The target is a DUF1579 domain-containing protein from Bacteroidota.

Target sequence: MKKMYTLALLAVGMLSFNANAQTEEEKAWMAYMTPGQQHQLLAEETGNWDCEMKFWMVPGAPPETYKSVADIKMVMGGRYQESRYSGSMMGMPFEGLSTVAYDNAAKKFISTWVDNMGTGMMVMYGNLSKDGKTITFNGEMTDPMTGKPCKVREVYTIVDKNTRKLEMFDTKDGKEVKSMEIVMKRRA

Starting binder sequence: MFFFIMRRIFQYMMDILGIDDPDDPEEYEYAREMMEKAMHALFNGDRDELRRIFDEARRYRRR

Here is the predicted structure of the unmutated complex.
């Protein structure tokens, strides 16, 4: 009787352990694969936008101003935001592509950028602010002159339903200065 | 990249031109024009034009 009871206890323990492990894995897979609130936030940007882009070649000087259009959509079952930018800069065609993910496992936004003036890819990571109004992205791109990484910091602001603002910052003498700004206005 | 390349070329052009103070509107505009020409040459893959642009910038410095 004691030998059979001991074997039954071990079998039950093994079954409970196996069932608990599968439940934890099933929770992890479900959480990773299921779009949530952050993906809905990205989906709210779907549509066409007019973009005014400003760069400061020199801090304190008037910025260079250009225009573009963004076409933003959700792909892959609402899991990724894909944005296509087009316009003209200095009389040359401008094309850009952005992909934004929210990795449910890493709990981070991931943003990528490529355009027709390079062969690299800018990759940035960020989180939504507590008030839900901003995402601060940090990442790197390669300096084409040195082949070494440069830090990139971008603040993305949800101004209202029809207005977005992106700001990039450089560091000079221990202080941040704005180097680029894009204001995006939704088309009707 | 477009934005980052533009700024890097502008900085490089300022150095070649020997412009220390970017607040001078005439020198800023000249550096911007030279940067724009360089970007067009790069976009078109025109090595000879790029060389001519930088040679002109070096001549400006001697003045």
């Amino acid at each position: 009787m004691k030998k059979m009871y001991t074997l039954a206890l071990l079998a039950v323990g093994m079954l409970s352990f196996n069932a608990n492990a599968q439940t934890e894995e099933e929770k992890a897979w479900m959480a990773y694969m299921t779009p949530g609130q952050q993906h809905q936030l990205l989906a709210e940007e779907t549509g066409n936008w007019d973009c005014e882009m400003k760069f400061w070649m020199v801090p304190g000087a008037p910025p260079e101003t250009y225009k573009s259009v963004a076409d933003i959509k959700m792909v892959m079952g609402g899991r990724y935001q894909e944005s296509r930018y087009s316009g003209s800069m200095m009389g040359m065609p401008f094309e850009g592509l952005s992909t934004v993910a929210y990795d449910n496992a890493a709990k981070k936004f991931i943003s990528t950028w490529v355009d027709n003036m390079g062969t690299g890819m800018m990759v940035m990571y960020g989180n939504l602010s507590k008030d839900g109004k901003t995402i601060t992205f940090n990442g790197e791109m390669t300096d084409p002159m040195t082949g070494k990484p440069c830090k990139v910091r971008e603040v993305y602001t949800i101004v209202d339903k029809n207005t977005r603002k992106l700001e990039m910052f450089d560091t000079k003498d221990g202080k941040e200065v704005k180097s680029m700004e894009i204001v995006m206005k939704r088309r009707a | 990249m477009f934005f980052f390349i533009m700024r890097r070329i502008f900085q490089y052009m300022m150095d070649i031109l020997g412009i220390d103070d970017p607040d001078d509107p005439e020198e800023y505009e000249y550096a911007r024009e030279m940067m724009e020409k360089a970007m067009h040459a790069l976009f078109n893959g025109d090595r000879d034009e790029l060389r001519r642009i930088f040679d002109e910038a070096r001549r400006y410095r001697r003045r």

Every structure and binding outcome here comes from computation, not measurement.

Is F43W, in the binder's second helix, bad news for binding?

Result: No, the predicted news is neutral. Binder F43 rests against target M92, P93 and M117. Tryptophan keeps those partners and also reaches N116, so there seems to be room for a larger ring but little reward. The starting design remains the reference, the best design so far.

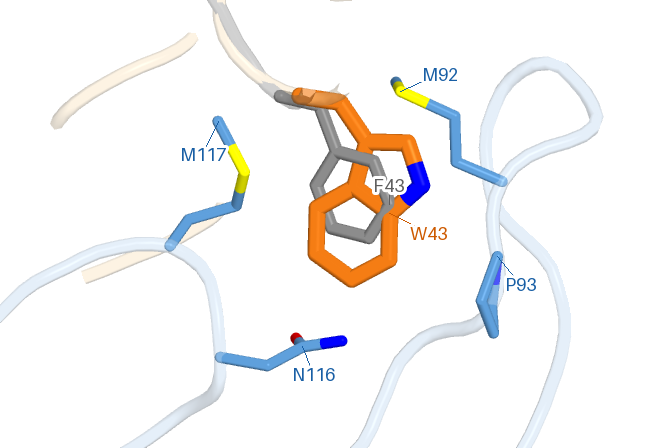
F43W beside target M92, P93, N116 and M117, with the old side chain gray, the new one orange and target residues blue. Only one of the repeated predictions is pictured each time, with dashes for its possible hydrogen bonds; the text goes by what most predictions agree on, which may be fewer bonds.

True or false: M6R, in the first helix, would cost the binder some of its binding.

Result: True, and the predicted loss is large. Binder M6 lies among target F55, M57, Y66 and M90. Arginine gains a salt bridge to E64 and a hydrogen bond to Y66 but loses F55. The new bonds probably cannot repay the cost of putting a charge into such greasy surroundings.

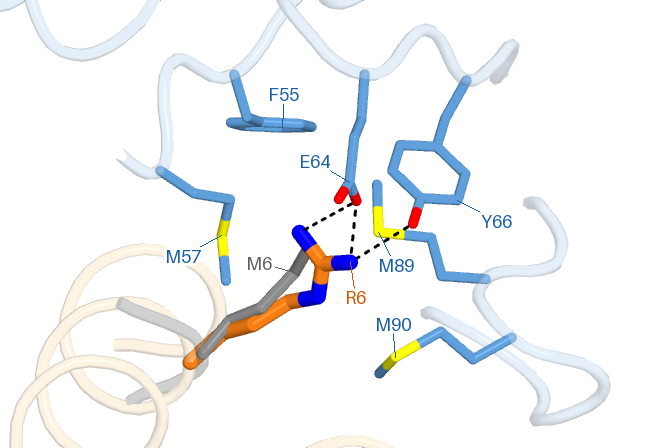
M6R among target F55, M57, E64, Y66 and M90.

Might F10L, a turn further along the first helix, make this a weaker binder?

Result: Not weaker, just about equivalent in the prediction. Binder F10 leans on target M57 and V58, while leucine reaches only M57. A smaller hydrophobic side chain appears to be enough beside this target loop, though the reference keeps F10.

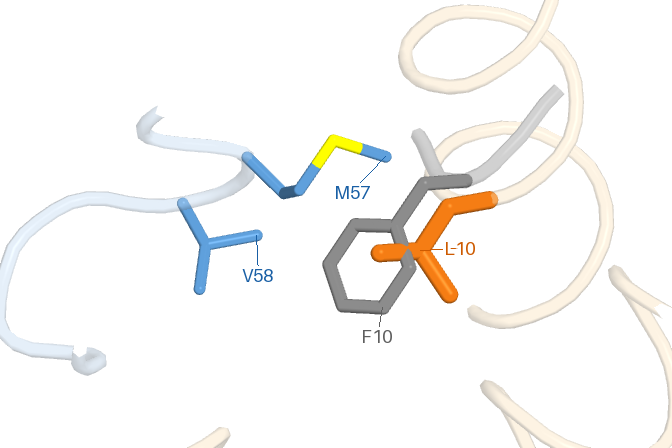
F10L next to target M57 and V58.

Is this binder improved by H40Q, in the second helix?

Result: It appears not; predicted binding hardly changes. Binder H40 hydrogen bonds to the backbone of target M90 and touches M92. Glutamine's amide can also donate a hydrogen bond, and the mutant keeps both interactions, which may explain the tie.

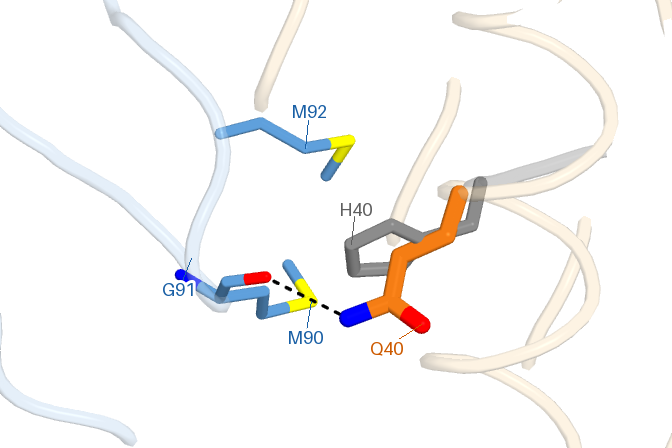
H40Q alongside target M90, G91 and M92.

Would F10W strengthen the binder's grip on the target?

Result: No, it weakens the predicted grip. Like the phenylalanine at binder position 10, tryptophan touches target M57 and V58, and it adds a hydrogen bond to the M57 backbone. Elsewhere, binder M39 loses touch with target M117. These contacts do not clearly explain the decline, though the bulkier ring may be harder to accommodate.

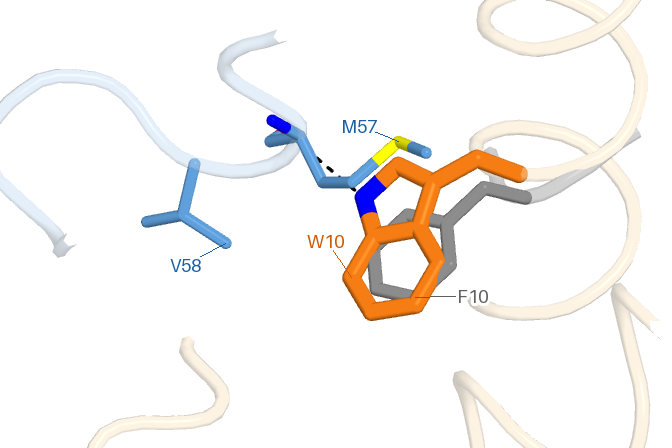
F10W against target M57 and V58.

What happens to binding if we go with H40I?

Result: Nothing really; it is predicted to stay roughly unchanged. Isoleucine at binder position 40 keeps the contact with target M92, but its side chain cannot hydrogen bond to the M90 backbone. That bond therefore looks dispensable, at least when a hydrophobic residue takes the histidine's place.

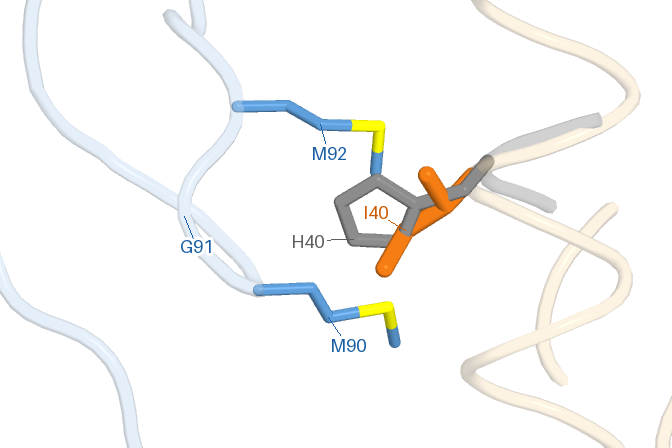
H40I near target M90, G91 and M92.

Are F4L, R7K and F10Y, made together in the first helix, bad news for binding?

Result: Yes, predicted binding suffers. Binder F4 touches target M141, D143, P144 and C150, and leucine retains only M141. Binder K7 preserves the salt bridge to target D170, and Y10 still meets M57 and V58. The mutant also loses the contact of binder I5 with target P144 and the hydrogen bond from binder Y28 to target E64. Thinner packing may contribute, but no single edit can be blamed.

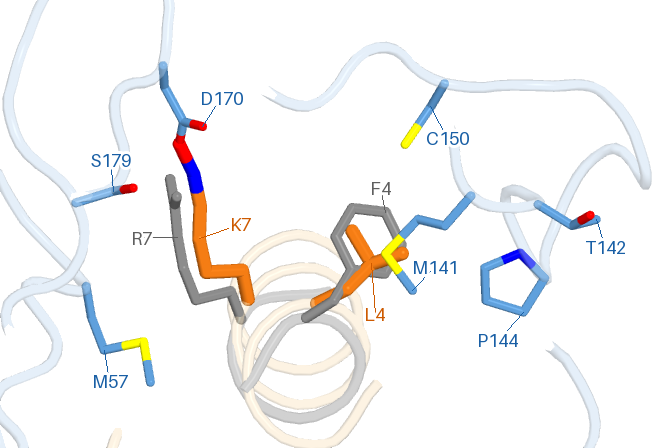
F4L and R7K with target M57, M141, P144, C150 and D170.

True or false: F4H would cost the binder some of its binding.

Result: False; binding is predicted to hold about level. The smaller, more polar ring at binder position 4 keeps target M141 and gives up D143, P144 and C150. Leucine lost the same partners, so that loss alone is unlikely to explain the previous mutant's decline. The starting design is still the reference.

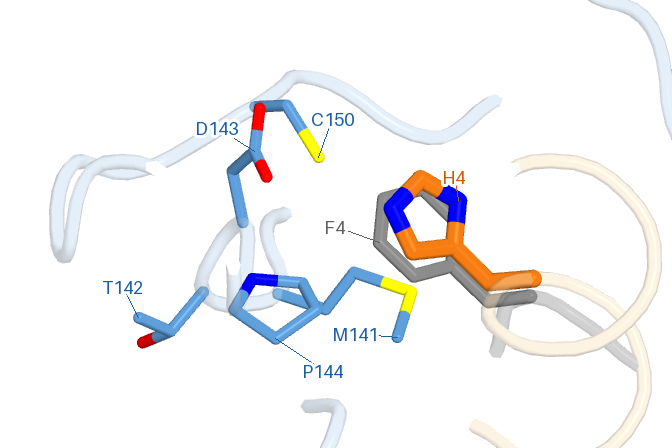
F4H beside target M141, D143, P144 and C150.

Could you tell whether R8S, in the first helix, makes this a weaker binder?

Result: Not weaker; it is predicted to be stronger, in fact. Binder R8 forms a salt bridge with target D143 and lies against M145, whereas serine only grazes P144 and M145. Meanwhile binder F4 leaves D143 and P144 for M168, and binder M1 reaches target M122. Removing the long arginine may let the start of the helix settle against these methionines. R8S is carried forward in the new reference.

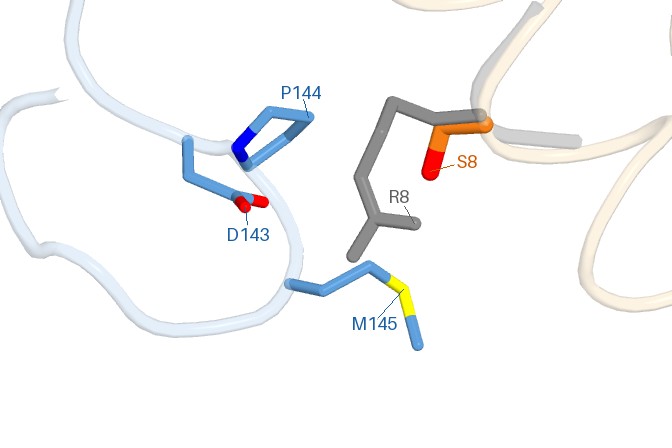
R8S facing target D143, P144 and M145.

Is this binder improved by F3S, near the start of the first helix?

Result: It appears not; predicted binding worsens. Binder F3 spans target F55, M168, S179 and M180, all on strands, and serine keeps only F55. The newly gained contacts of binder M1 with target M122 and binder F4 with target M168 also vanish. A small polar side chain probably leaves this largely hydrophobic patch underfilled.

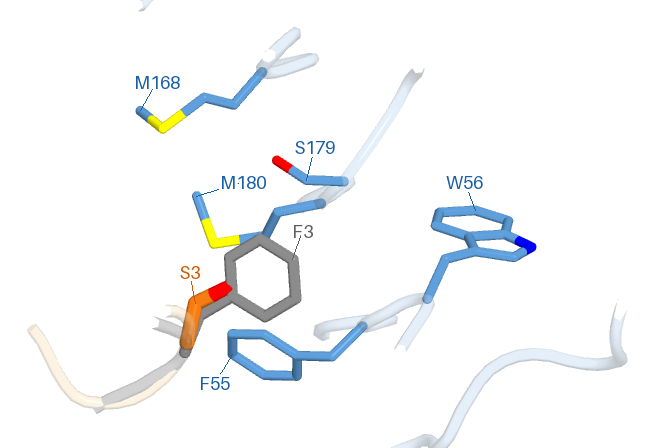
F3S with target F55, M168, S179 and M180.

Would F2Y, at the start of the first helix, tighten the binder's hold?

Result: No, modelled binding stays roughly where it was. Binder F2 nestles among target M89, M90, F94 and M117, while its backbone hydrogen bonds to D115. Tyrosine keeps all of this except M90 and adds a hydrogen bond to the P93 backbone. The hydroxyl finds a partner but seems to bring no net benefit, and F2 stays.

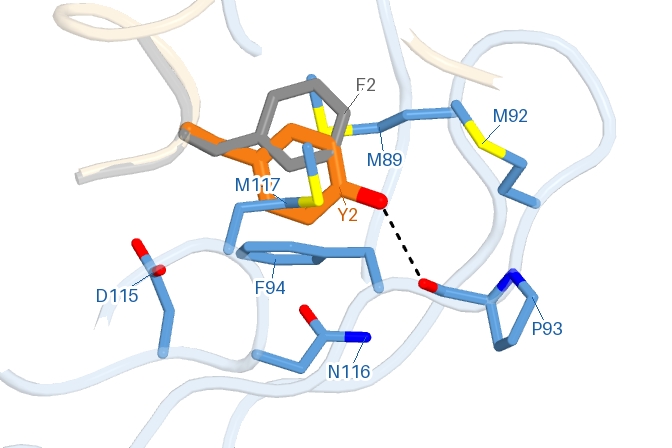
F2Y among target M89, P93, F94, D115 and M117.

What happens if we go with F4H now that the reference carries R8S?

Result: Again, predicted binding is roughly unchanged. In this reference, binder F4 sits against target M122, M141, V152 and M168, and histidine holds on to just M141. Binder M1 also shifts, losing target D115 and G118 and gaining W113. Histidine is tolerated in both settings, which suggests that the phenylalanine's wider reach is not essential.

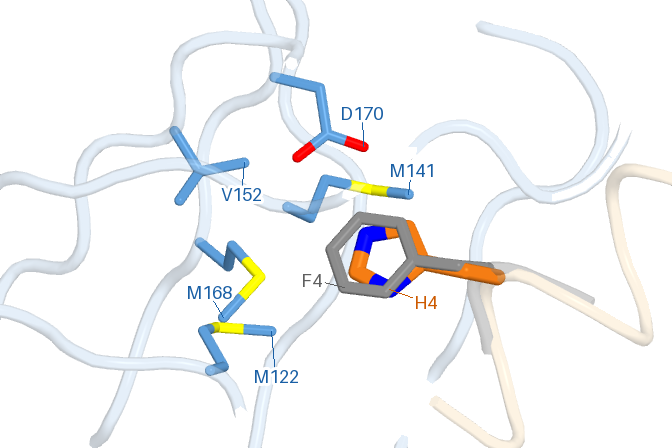
F4H near target M122, M141, V152 and M168.

Does combining F3N in the first helix with M39L and F43Y in the second spell trouble for binding?

Result: Yes, binding is predicted to suffer. Asparagine at binder position 3 keeps target F55 and M180 but loses M168 and S179. Binder L39 adds target M92 to the M90 and M117 that methionine touched, and Y43 keeps M92 and M117 but loses P93. Given the F3S result, the smaller polar residue at position 3 is a reasonable suspect, although this mutant does not isolate it.

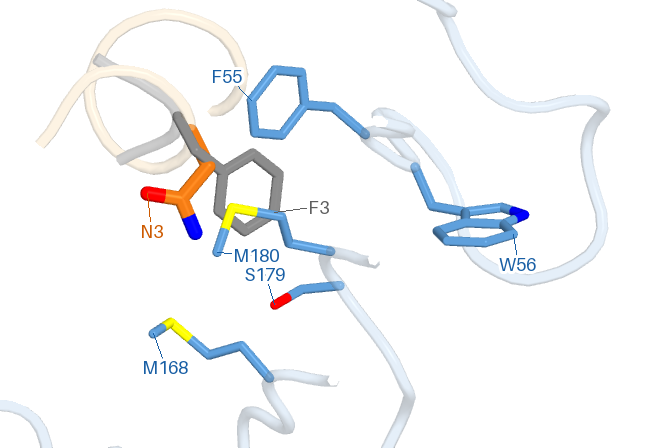
F3N beside target F55, M168, S179 and M180.

True or false: F3M, M6E and R7L, all in the first helix, would together cost the binder some binding.

Result: True, a great deal of predicted binding is lost. Binder M3 keeps target F55 but turns from M168, S179 and M180 toward M89 and F94. Binder E6 loses target F55 and Y66, and L7 trades the D170 salt bridge for contact with M57. The effects cannot be separated, but as with M6R, a charge at position 6 accompanies a steep fall.

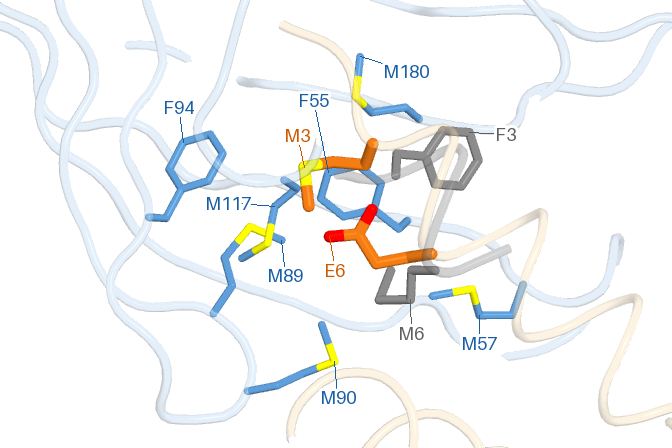
F3M and M6E among target F55, M57, M89, M90, F94 and M180.

Might M1S at the N-terminus, I5V in the first helix and D21E in the loop after it add up to a weaker binder?

Result: No, a stronger one, according to the prediction. Binder M1 lies along target D115, G118, G120, M121 and M122, with a backbone hydrogen bond to D115. Serine gives these up for a hydrogen bond between its backbone and that of target M117. Binder V5 touches target M117 where isoleucine touched P144. Binder D21 has no steady partner, but the longer glutamate forms a salt bridge with target K172.

A closer fit around target M117 or the new charge pair could be responsible, and the credit cannot be divided. All three edits join R8S in the reference.

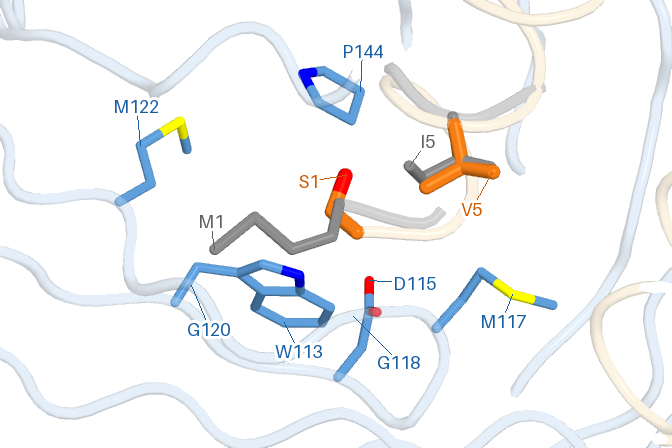
M1S and I5V with target D115, M117, G118, G120, M122 and P144.

Is this binder improved by F3T and S8F in the first helix, along with R32K in the second?

Result: It appears not; predicted binding worsens sharply. Binder T3 keeps only target F55, losing M57, M168, S179 and M180. Binder F8 adds target D143 to serine's contact with P144, and K32 reaches M57 and forms a salt bridge with E64. Binder S1 loses its bond to target M117, and binder F4 leaves target M122 and M168. Shrinking position 3 and restoring bulk at position 8 may both unseat the helix, though neither is tested alone here.

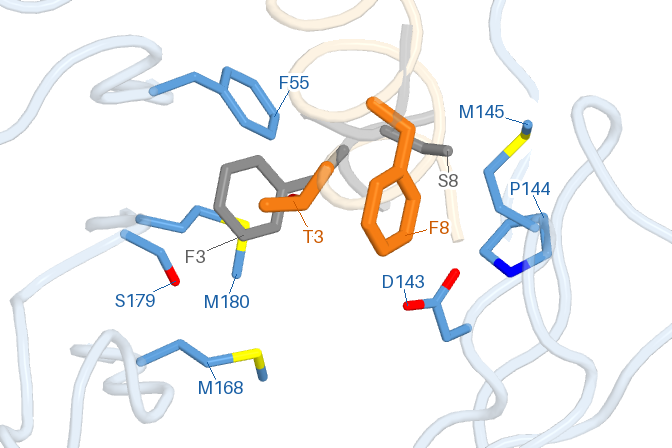
F3T and S8F with target F55, D143, P144, M168 and M180.

Would R7A, in the first helix, strengthen the binder's grip?

Result: No, the modelled grip weakens. Binder R7 forms a salt bridge with target D170, while alanine merely brushes M57. Binder F3 also loses target M57 and M168. Unlike the arginine once at position 8, this one seems to earn its place, perhaps by both pairing with the acid and steadying the nearby ring.

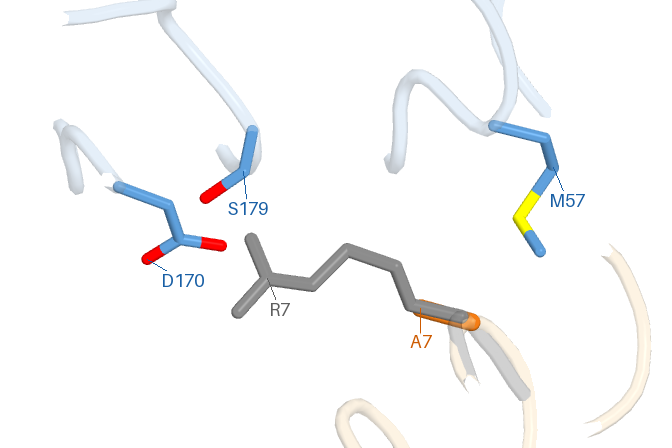
R7A near target M57, D170 and S179.

What happens to binding if we go with F2W?

Result: It is predicted to improve. Binder F2 touches target M89, F94, N116 and M117, with a backbone hydrogen bond to D115. Tryptophan keeps all of these, spreads onto M90, M92 and D115, and hydrogen bonds to N116. Its broad double ring probably fills this methionine-rich site more fully than phenylalanine or tyrosine can. F2W is carried forward.

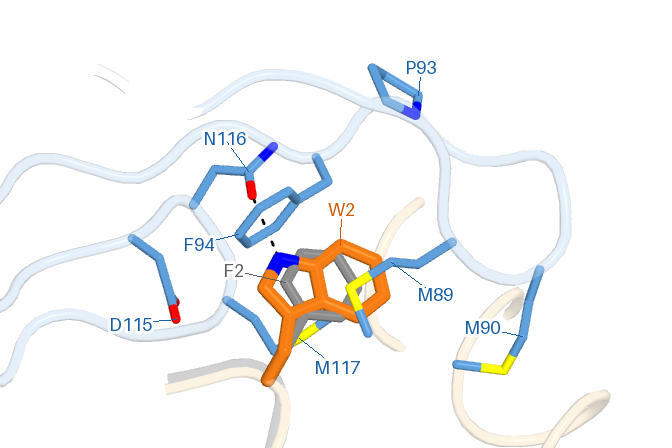
F2W among target M89, M90, F94, D115, N116 and M117.

This mutant is the best design overall. It carries M1S, F2W, I5V, R8S and D21E, and its predicted binding is far better than the starting design's, with a confidently modelled interface.

Final binder sequence: SWFFVMRSIFQYMMDILGIDEPDDPEEYEYAREMMEKAMHALFNGDRDELRRIFDEARRYRRR

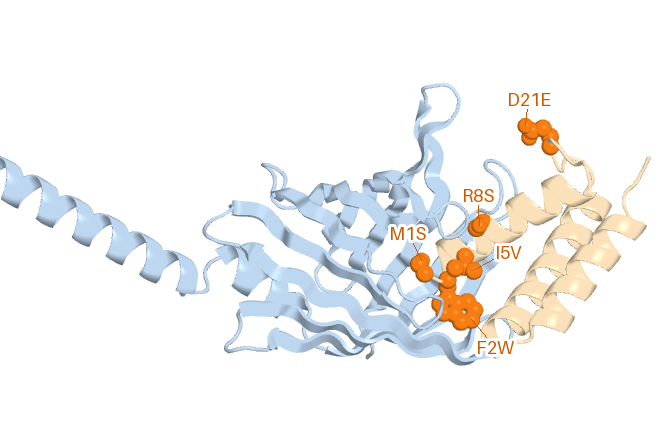
The whole final complex, with the target pale blue, the binder pale orange and the side chains that differ from the start as orange spheres.

What, then, does this target want from a binder? The predictions favor a hydrophobic first helix set against the target's many methionines. They favor tryptophan at binder position 2, among target M89, M90, M92, F94 and M117; phenylalanine at position 3, over target F55, M168 and M180; and uncharged methionine at position 6, beside target F55, M57 and Y66. Arginine suits position 7, opposite target D170, and a small serine suits position 8.

Binder S1, V5 and E21 are favored only as a group, and the salt bridge from E21 to target K172 is not among the final model's contacts. There is more freedom at binder positions 4, 10, 40 and 43, where histidine, leucine, glutamine or isoleucine, and tryptophan respectively leave predicted binding about level.

The predictions argue against a small polar residue at binder position 3, a charge at 6, alanine at 7 and tryptophan at 10. They also warn against judging an edit by its new hydrogen bonds or salt bridges alone, since filling this target's greasy surface well often seems to matter more.